Researcher: A lysine in a loop near the C-terminus of phosphoribosyl-AMP cyclohydrolase stands out in this site, alongside glycine-rich loops and a pair of glutamates.

The target's sequence is: MKDWLDEIHWNSDGLVPAIAQDRKTGRVLMMAWMNREALSLTASENRAIYWSRSRGKLWRKGEESGHVQKLHELRLDCDADVIILMVEQIGGIACHTGRESCFYRVYEQSGWKTVDPVLKDPDAIYPAGH

The starting design, a 71-residue minibinder with two helices, is: QNYYTAEELKEIMRKLMEAFDWIISELEKELAKASGGERREIEARLKRVRANKERNRRWYLELIREAEAAQ

Co-folded model of the target and the binder:
Amino acid sequence: MKDWLDEIHWNSDGLVPAIAQDRKTGRVLMMAWMNREALSLTASENRAIYWSRSRGKLWRKGEESGHVQKLHELRLDCDADVIILMVEQIGGIACHTGRESCFYRVYEQSGWKTVDPVLKDPDAIYPAGH
Amino acid sequence: QNYYTAEELKEIMRKLMEAFDWIISELEKELAKASGGERREIEARLKRVRANKERNRRWYLELIREAEAAQ
């Protein structure tokens, strides 16, 4: 019996890149990685769960801060090697900088210019002193 | 500068509190099935999530009060 996860072309580390996109606006919010377990749990728990390469463990996005990415839809690309998550970003902040998106810099005149505002103080999102 | 109205802040807060409650509920279900060190790990996560829920509640209530006073 063929598992839907077997259709995915996992890389040599057992991972697939995953892009989170706002379901209402289409804004690309962030990119991360998923292993087989992370993708399975994302589908079953209806929320984004990534694999943290640096920490070697599951990363339940927003579990600590409440800023979960509620899953609306999973899409697989034509080569079956990239996932898009269409999500509702609870709290409106996907980036640890307090911005809506981690893609907040634009290439201009041979440099990277910050063009998106900090919408919420990162200290208010994470357990930090006042 | 605050980018949200008091009404928008209330809606954001409502959804955020619902998300925290959902997270807590799922962790409690996992705790009921867990034993040994897994159980202690889940309990630690619950403690942090509950603390963060309260911190965020207070933060949004203060922001809402400030936004209403400015209107």

Modeller: Every structure and outcome here is computed, and none is measured in a laboratory. Each trial makes its substitutions in the running best binder and is compared with it.

Researcher: On the binder's first helix, Leu16 rests on target Gly66 and His67, and Ala19 on target Ile90. Will L16V with A19G let the binder engage the target more strongly?

Modeller: No, much less strongly, by prediction. Val16 reaches only target Gly66, and Gly19 hardly meets the surface. Both side chains shrink, probably loosening the fit, and glycine may also destabilise the helix.

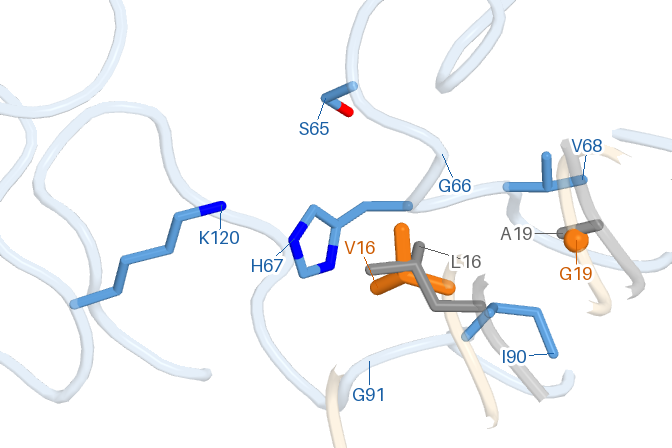
L16V and A19G, with old side chains gray, new ones orange and target residues blue, including Gly66, His67 and Ile90. Throughout, dashed lines are the polar contacts of just the one model drawn; a bond that most other predictions lack is treated as absent in the text.

Researcher: Binder Ile23 lies against target Glu63 and Val68, while Asn56, on the binder's second helix, hydrogen-bonds to that loop lysine, Lys120. Predict the outcome of I23H with N56W on complex formation.

Modeller: It is predicted to be strongly disfavoured. No reliable bound arrangement emerges, so contacts cannot tell us why.

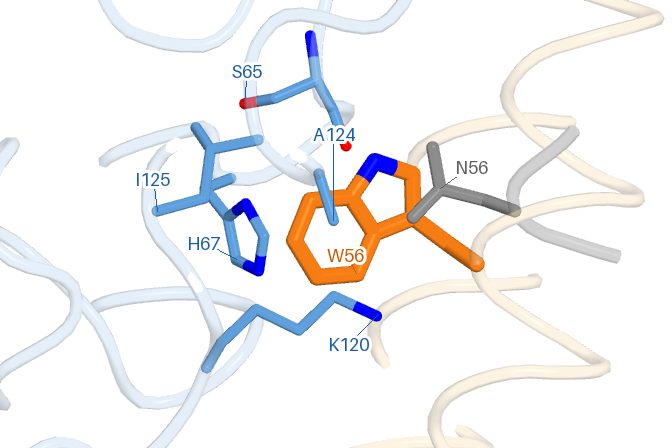
N56W near target His67, Lys120, Ala124 and Ile125.

Researcher: Binder Trp22 covers target Arg47 and Val68, and binder Val49 touches target Glu63. True or false: W22E with V49K would cost some binding.

Modeller: True, with a large predicted loss. The binder cannot be placed with confidence. Swapping two nonpolar contacts for charges is a plausible cause, but only a guess.

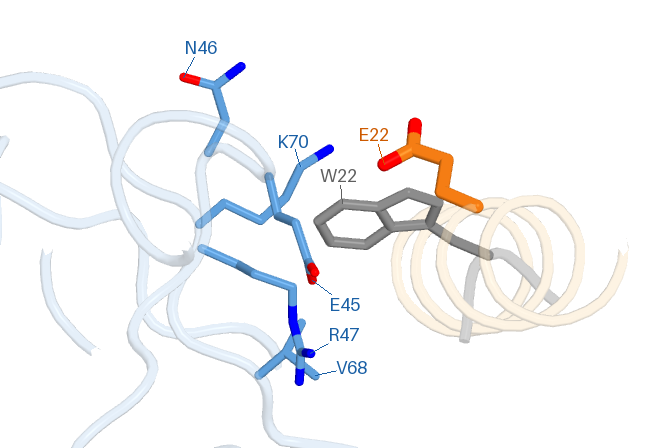
W22E near target Glu45, Arg47 and Val68.

Researcher: Besides Trp22 on target Arg47 and Val68, the binder has Glu30 near the similarly charged target Glu45. What is the expected outcome of W22Y with E30R?

Modeller: Probably unchanged binding, so the starting design stays. Tyr22 only grazes target Glu45 and Arg47, while Arg30 forms a salt bridge with target Glu63. The new charge pair may offset the lost packing.

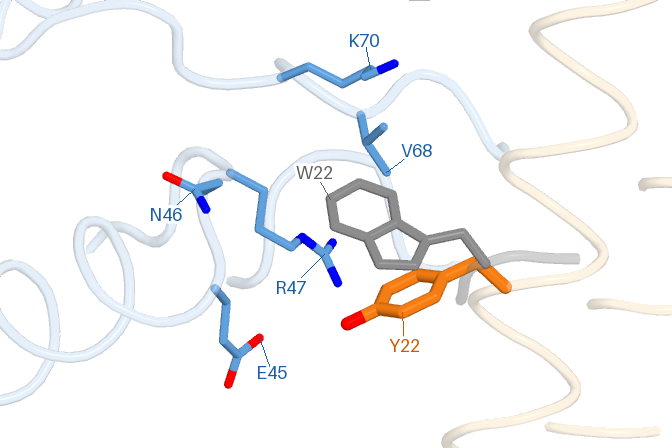
W22Y near target Glu45, Arg47 and Val68.

Researcher: Binder Arg55 brushes target Tyr126 and Pro127, and binder Leu63 has no lasting contact. Is the R55K and L63A variant an improvement over the running best?

Modeller: Yes, a predicted improvement, and both substitutions carry forward. Lys55 hydrogen-bonds to the backbone of target Asp123 and Tyr126 and lies against Ala124. Its compact amino group may suit those backbone oxygens better than arginine's broad tip. Ala63 makes no stable contact, though its share cannot be separated.

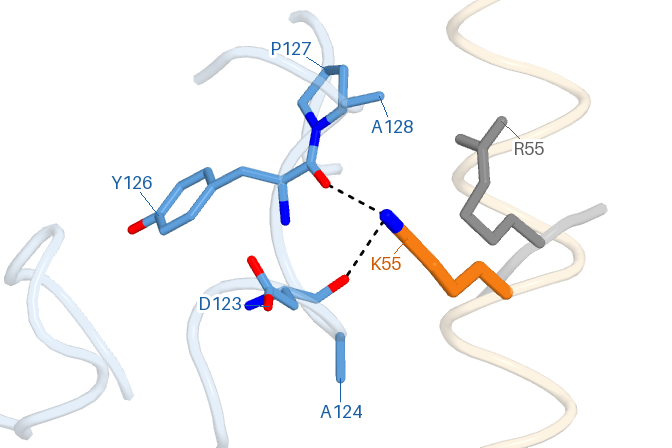
R55K near target Asp123, Ala124 and Tyr126.

Researcher: Binder Leu61 has no regular partner on the target. Tell me what L61E does to affinity.

Modeller: It leaves predicted affinity about the same and is not kept. Glu61 also stays clear of the target, which probably explains the tolerance.

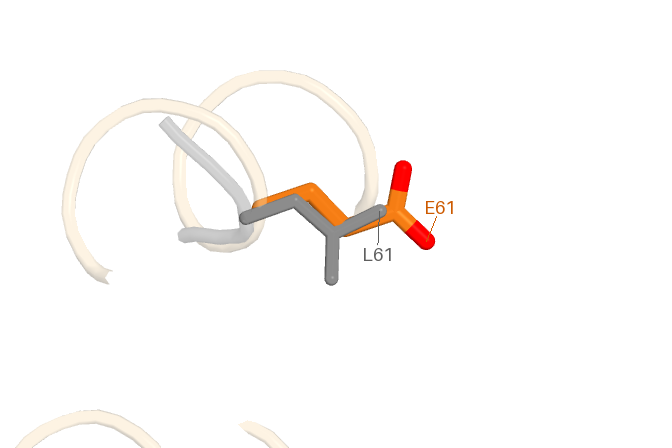
L61E, with no target residue close enough to draw.

Researcher: Binder Asn52 hydrogen-bonds to the backbone of target Glu64 and Ile125 and touches Tyr126 and Pro127. Binder Trp59 lies over target Lys120 and Ala124. Will N52L with W59T strengthen engagement?

Modeller: No, it is modelled as far weaker. Leu52 keeps the packing but its side chain cannot hydrogen-bond, and Thr59 loses touch. Binder Lys55 and Asn56 also lose bonds to the target backbone, suggesting that the hold on the target's C-terminal stretch loosens.

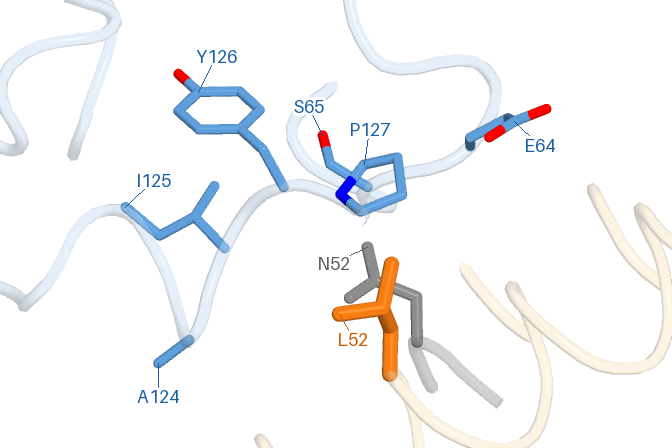
N52L near target Glu64, Ile125, Tyr126 and Pro127.

Researcher: Binder Ile12 sits on target Gly91, and binder Phe20 on target Ser65 and Gly66. Predict how I12N with F20E affects complex formation.

Modeller: It is predicted to be disfavoured. Asn12 has no steady partner, and Glu20 only skims the surface Phe20 covered. Glycines leave the target's backbone exposed, and nonpolar side chains probably cover it better here.

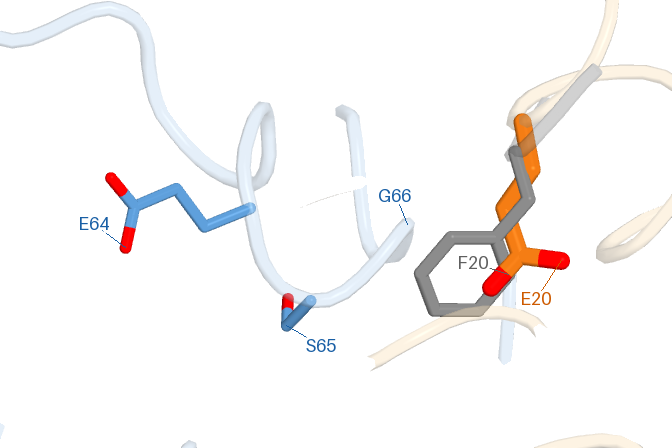
F20E near target Glu64, Ser65 and Gly66.

Researcher: In the running best, neither Lys29 nor Glu30 consistently reaches the target. True or false: K29R with E30D would cost some binding.

Modeller: False; predicted binding is retained, and the running best stands. Both substitutions preserve charge and remain off the interface, which is probably why they matter little.

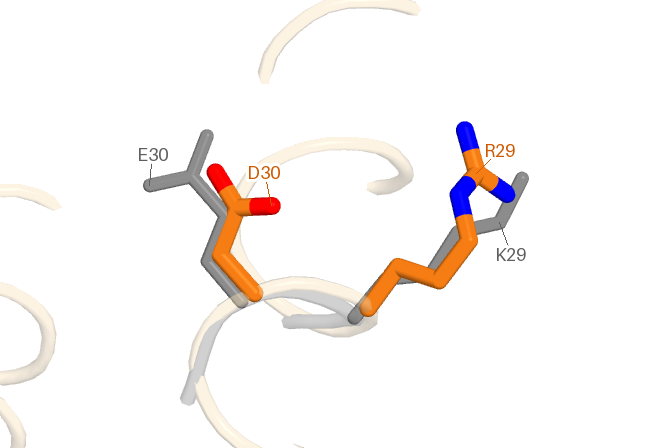
K29R and E30D, with no target residue close enough to draw.

Researcher: Binder Asn52 links the backbones of target Glu64 and Ile125, and binder Trp59 covers target Lys120 and Ala124. What should we expect from N52L with W59D?

Modeller: Probably greatly diminished binding. Leu52 touches target Ser65 and Pro127 without the hydrogen bonds. Asp59 just brushes target Ala124 and forms no salt bridge with Lys120, so its charge apparently cannot replace the ring's packing.

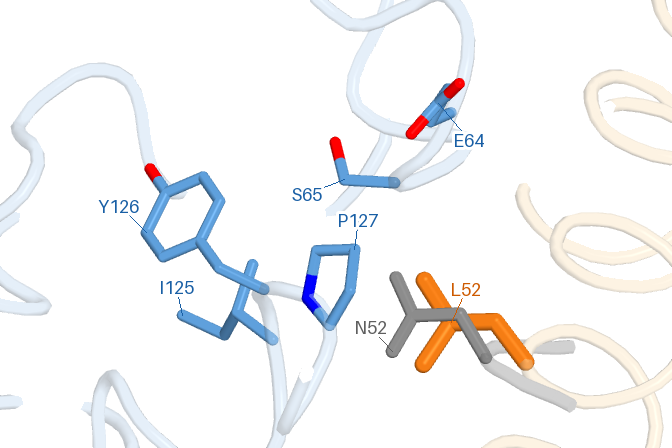
N52L near target Glu64, Ser65, Ile125 and Pro127.

Researcher: Starting from those same Asn52 bonds and Trp59 contacts, is N52M with W59E an improvement?

Modeller: No, it is a predicted step backward. Met52 rests on target Pro127, and Glu59 scarcely reaches target Ala124. Binder Lys55 trades its backbone bond at target Tyr126 for one at Ala124, which might help make this loss milder than with the leucine pairs.

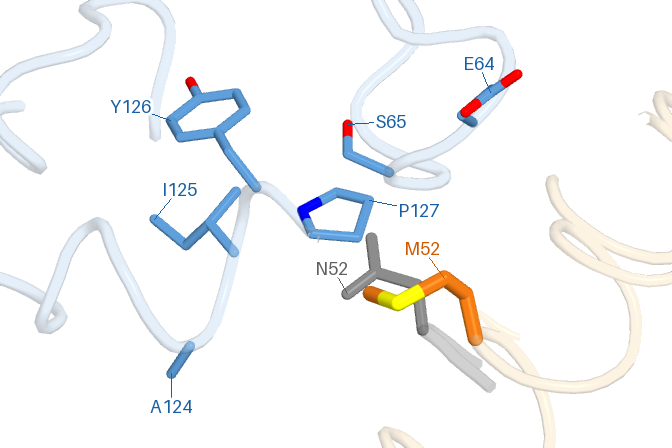
N52M near target Glu64, Ala124, Ile125 and Pro127.

Researcher: Tyr3, in a binder loop, touches target Pro117 and Leu119, while binder Lys55 bonds to the backbone of target Asp123 and Tyr126. What does Y3R with K55L do to affinity?

Modeller: It lowers the computed affinity. Arg3 keeps only target Leu119. Leu55 still lies against target Ala124 but has no amino group to donate hydrogen bonds. Either loss could contribute.

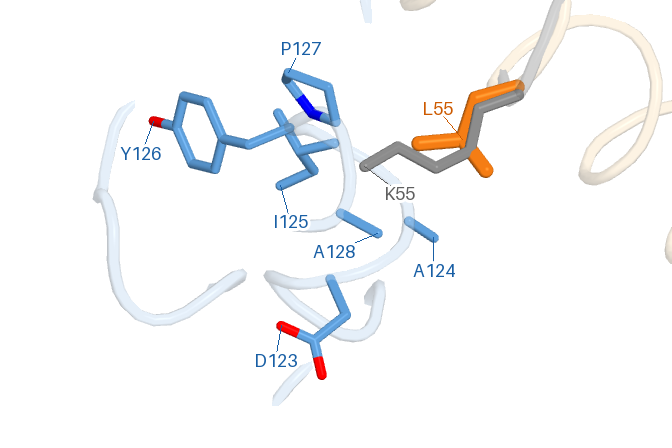
K55L near target Asp123, Ala124 and Tyr126.

Researcher: Binder Lys55 makes those backbone bonds, and binder Tyr60 leans on target Lys120. Will K55M with Y60F let the binder engage more strongly?

Modeller: No, less strongly in the prediction. Met55 merely skims the target from Asp123 to Pro127, and Phe60 hardly meets target Lys120. Methionine has roughly lysine's shape, hinting that the amino group matters, though the change at 60 confounds this.

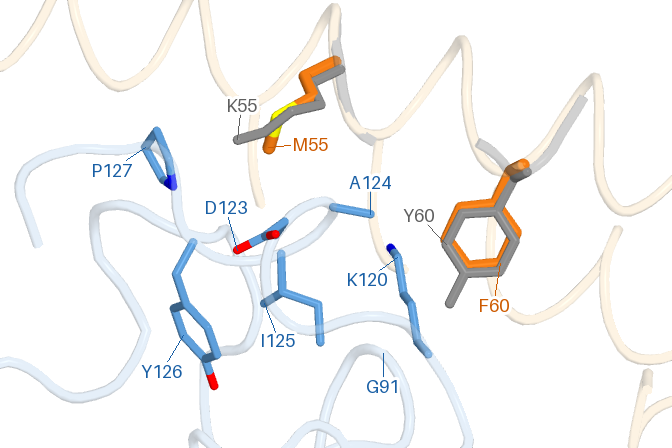
K55M and Y60F near target Lys120, Asp123 and Tyr126.

Researcher: Binder Leu16 now fits against target Gly66, His67 and Ile90, and binder Val49 against target Glu64. Predict the effect of L16F with V49W on complex formation.

Modeller: It is predicted to be heavily disfavoured. Phe16 adds target Gly91, and Trp49 hydrogen-bonds to target Glu63 and reaches Gly66 and Val68. Yet binder Phe20, Trp22 and Ile23 lose their respective contacts with target Ser65, Arg47 and Glu63. The extra bulk may shift the first helix.

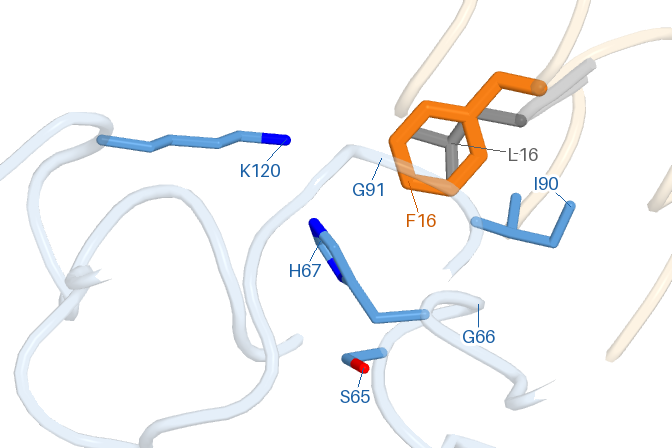
L16F near target Gly66, His67, Ile90 and Gly91.

Researcher: Binder Phe20 covers target Ser65 and Gly66, and binder Tyr60 rests on target Lys120. True or false: F20Q with Y60R would cost some binding.

Modeller: True, modelled binding drops. Gln20 keeps the packing and adds hydrogen bonds to the backbone of target Glu64 and Ser65. But Arg60 puts a positive charge beside target Lys120, which loses its bond to binder Asn56. Repulsion is a plausible contributor.

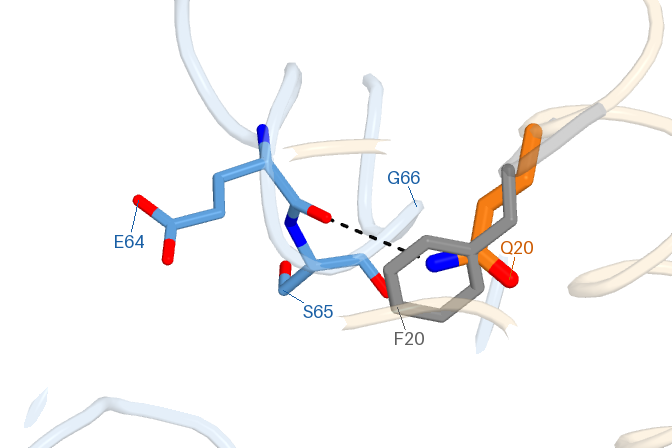
F20Q near target Glu64, Ser65 and Gly66.

Researcher: Binder Val49 touches target Glu64, and binder Asn52 bonds to the backbone there and at target Ile125. What is the expected outcome of V49A with N52L?

Modeller: Binding is expected to fall sharply. Ala49 loses contact, and Leu52 only grazes target Glu64. Binder Trp59 is unchanged this time, which strengthens the case that Asn52 matters without isolating it.

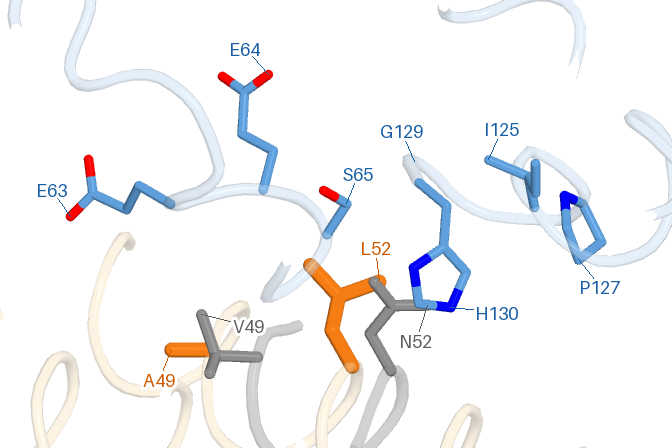
N52L and V49A near target Glu63, Glu64, Ile125 and Pro127.

Researcher: Binder Leu16 nestles among target Gly66, His67 and Ile90. Is L16K an improvement over the running best?

Modeller: No, the prediction is a step backward. Lys16 hydrogen-bonds to target His67 and the backbone of target Ser65, but gives up Ile90 and brings its charge near target Lys120. The new bonds apparently do not pay for the lost nonpolar contact and added repulsion.

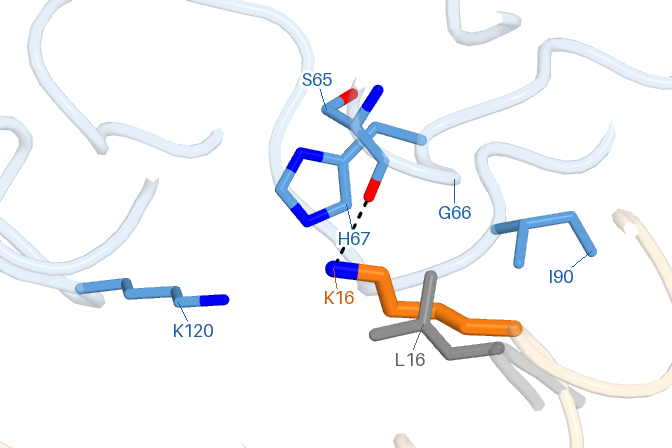
L16K near target Ser65, His67, Ile90 and Lys120.

Researcher: Binder Trp22 lies on target Arg47, and binder Trp59 on target Lys120 and Ala124. Tell me what W22Q with W59L does to affinity.

Modeller: It lowers predicted affinity a great deal. Gln22 disengages. Leu59 keeps the tryptophan's partners, but binder Lys55 and Asn56 lose their backbone bonds to target Tyr126 and Ile125. The large ring at 59 may support those bonds, although either substitution could drive the loss.

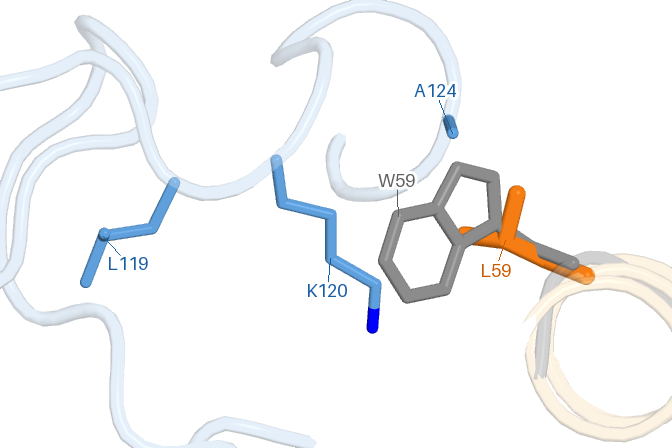
W59L near target Leu119, Lys120 and Ala124.

Researcher: Binder Tyr60 rests against target Lys120. Will Y60D let the binder engage more strongly?

Modeller: Yes, more strongly by prediction, and it is kept. Asp60 forms a salt bridge with target Lys120. This substitution comes alone, so the gain is its own, most likely from charge pairing. That fits the poorer results of the pairs carrying neutral Phe60 or positive Arg60.

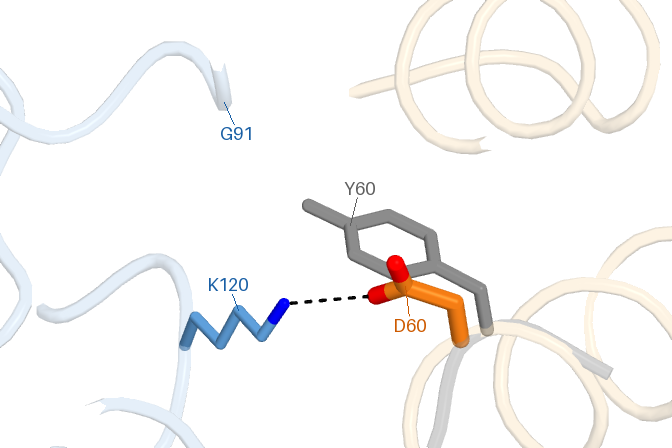
Y60D near target Gly91 and Lys120.

Researcher: Which design is best overall?

Modeller: The one carrying R55K, Y60D and L63A. It is predicted to bind far better than the start, with a confidently modelled interface.

Its sequence is: QNYYTAEELKEIMRKLMEAFDWIISELEKELAKASGGERREIEARLKRVRANKEKNRRWDLEAIREAEAAQ

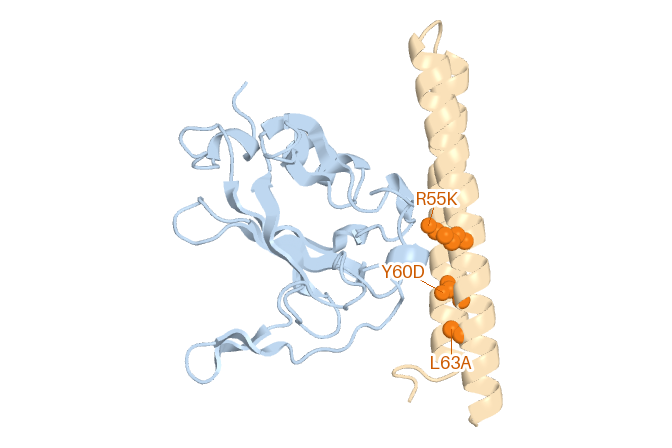
The whole final complex, with the target pale blue, the binder pale orange and the side chains changed by R55K, Y60D and L63A as orange spheres.

Researcher: What does this target want from a binder?

Modeller: The predictions favour a second helix that holds the target from Lys120 to Pro127. That means an acidic side chain at binder position 60 facing target Lys120, a broad ring at 59 over target Lys120 and Ala124, and hydrogen-bonding side chains, Asn52, Lys55 and Asn56, meeting the target's backbone. Binder Arg45 and Arg48 pair with target Glu63 and Glu64, though no trial tests them.

On the first helix, they favour nonpolar cover for the glycine-rich loops: binder Ile12 on target Gly91, Leu16 on target Gly66, His67 and Ile90, and Phe20 on target Ser65 and Gly66. Binder Ile23 and Val49 add moderately sized side chains against the target's glutamates, and binder Lys15 pairs with target Glu88. At binder position 22, only aromatic variants hold their ground.

They disfavour positive charge near target Lys120, nonpolar replacements at binder positions 52 and 55, shrinking 16 and 19 together, and enlarging 16 and 49 together. Most of this rests on paired substitutions, so the clearest single-position lessons are leucine over lysine at 16 and aspartate over tyrosine at 60.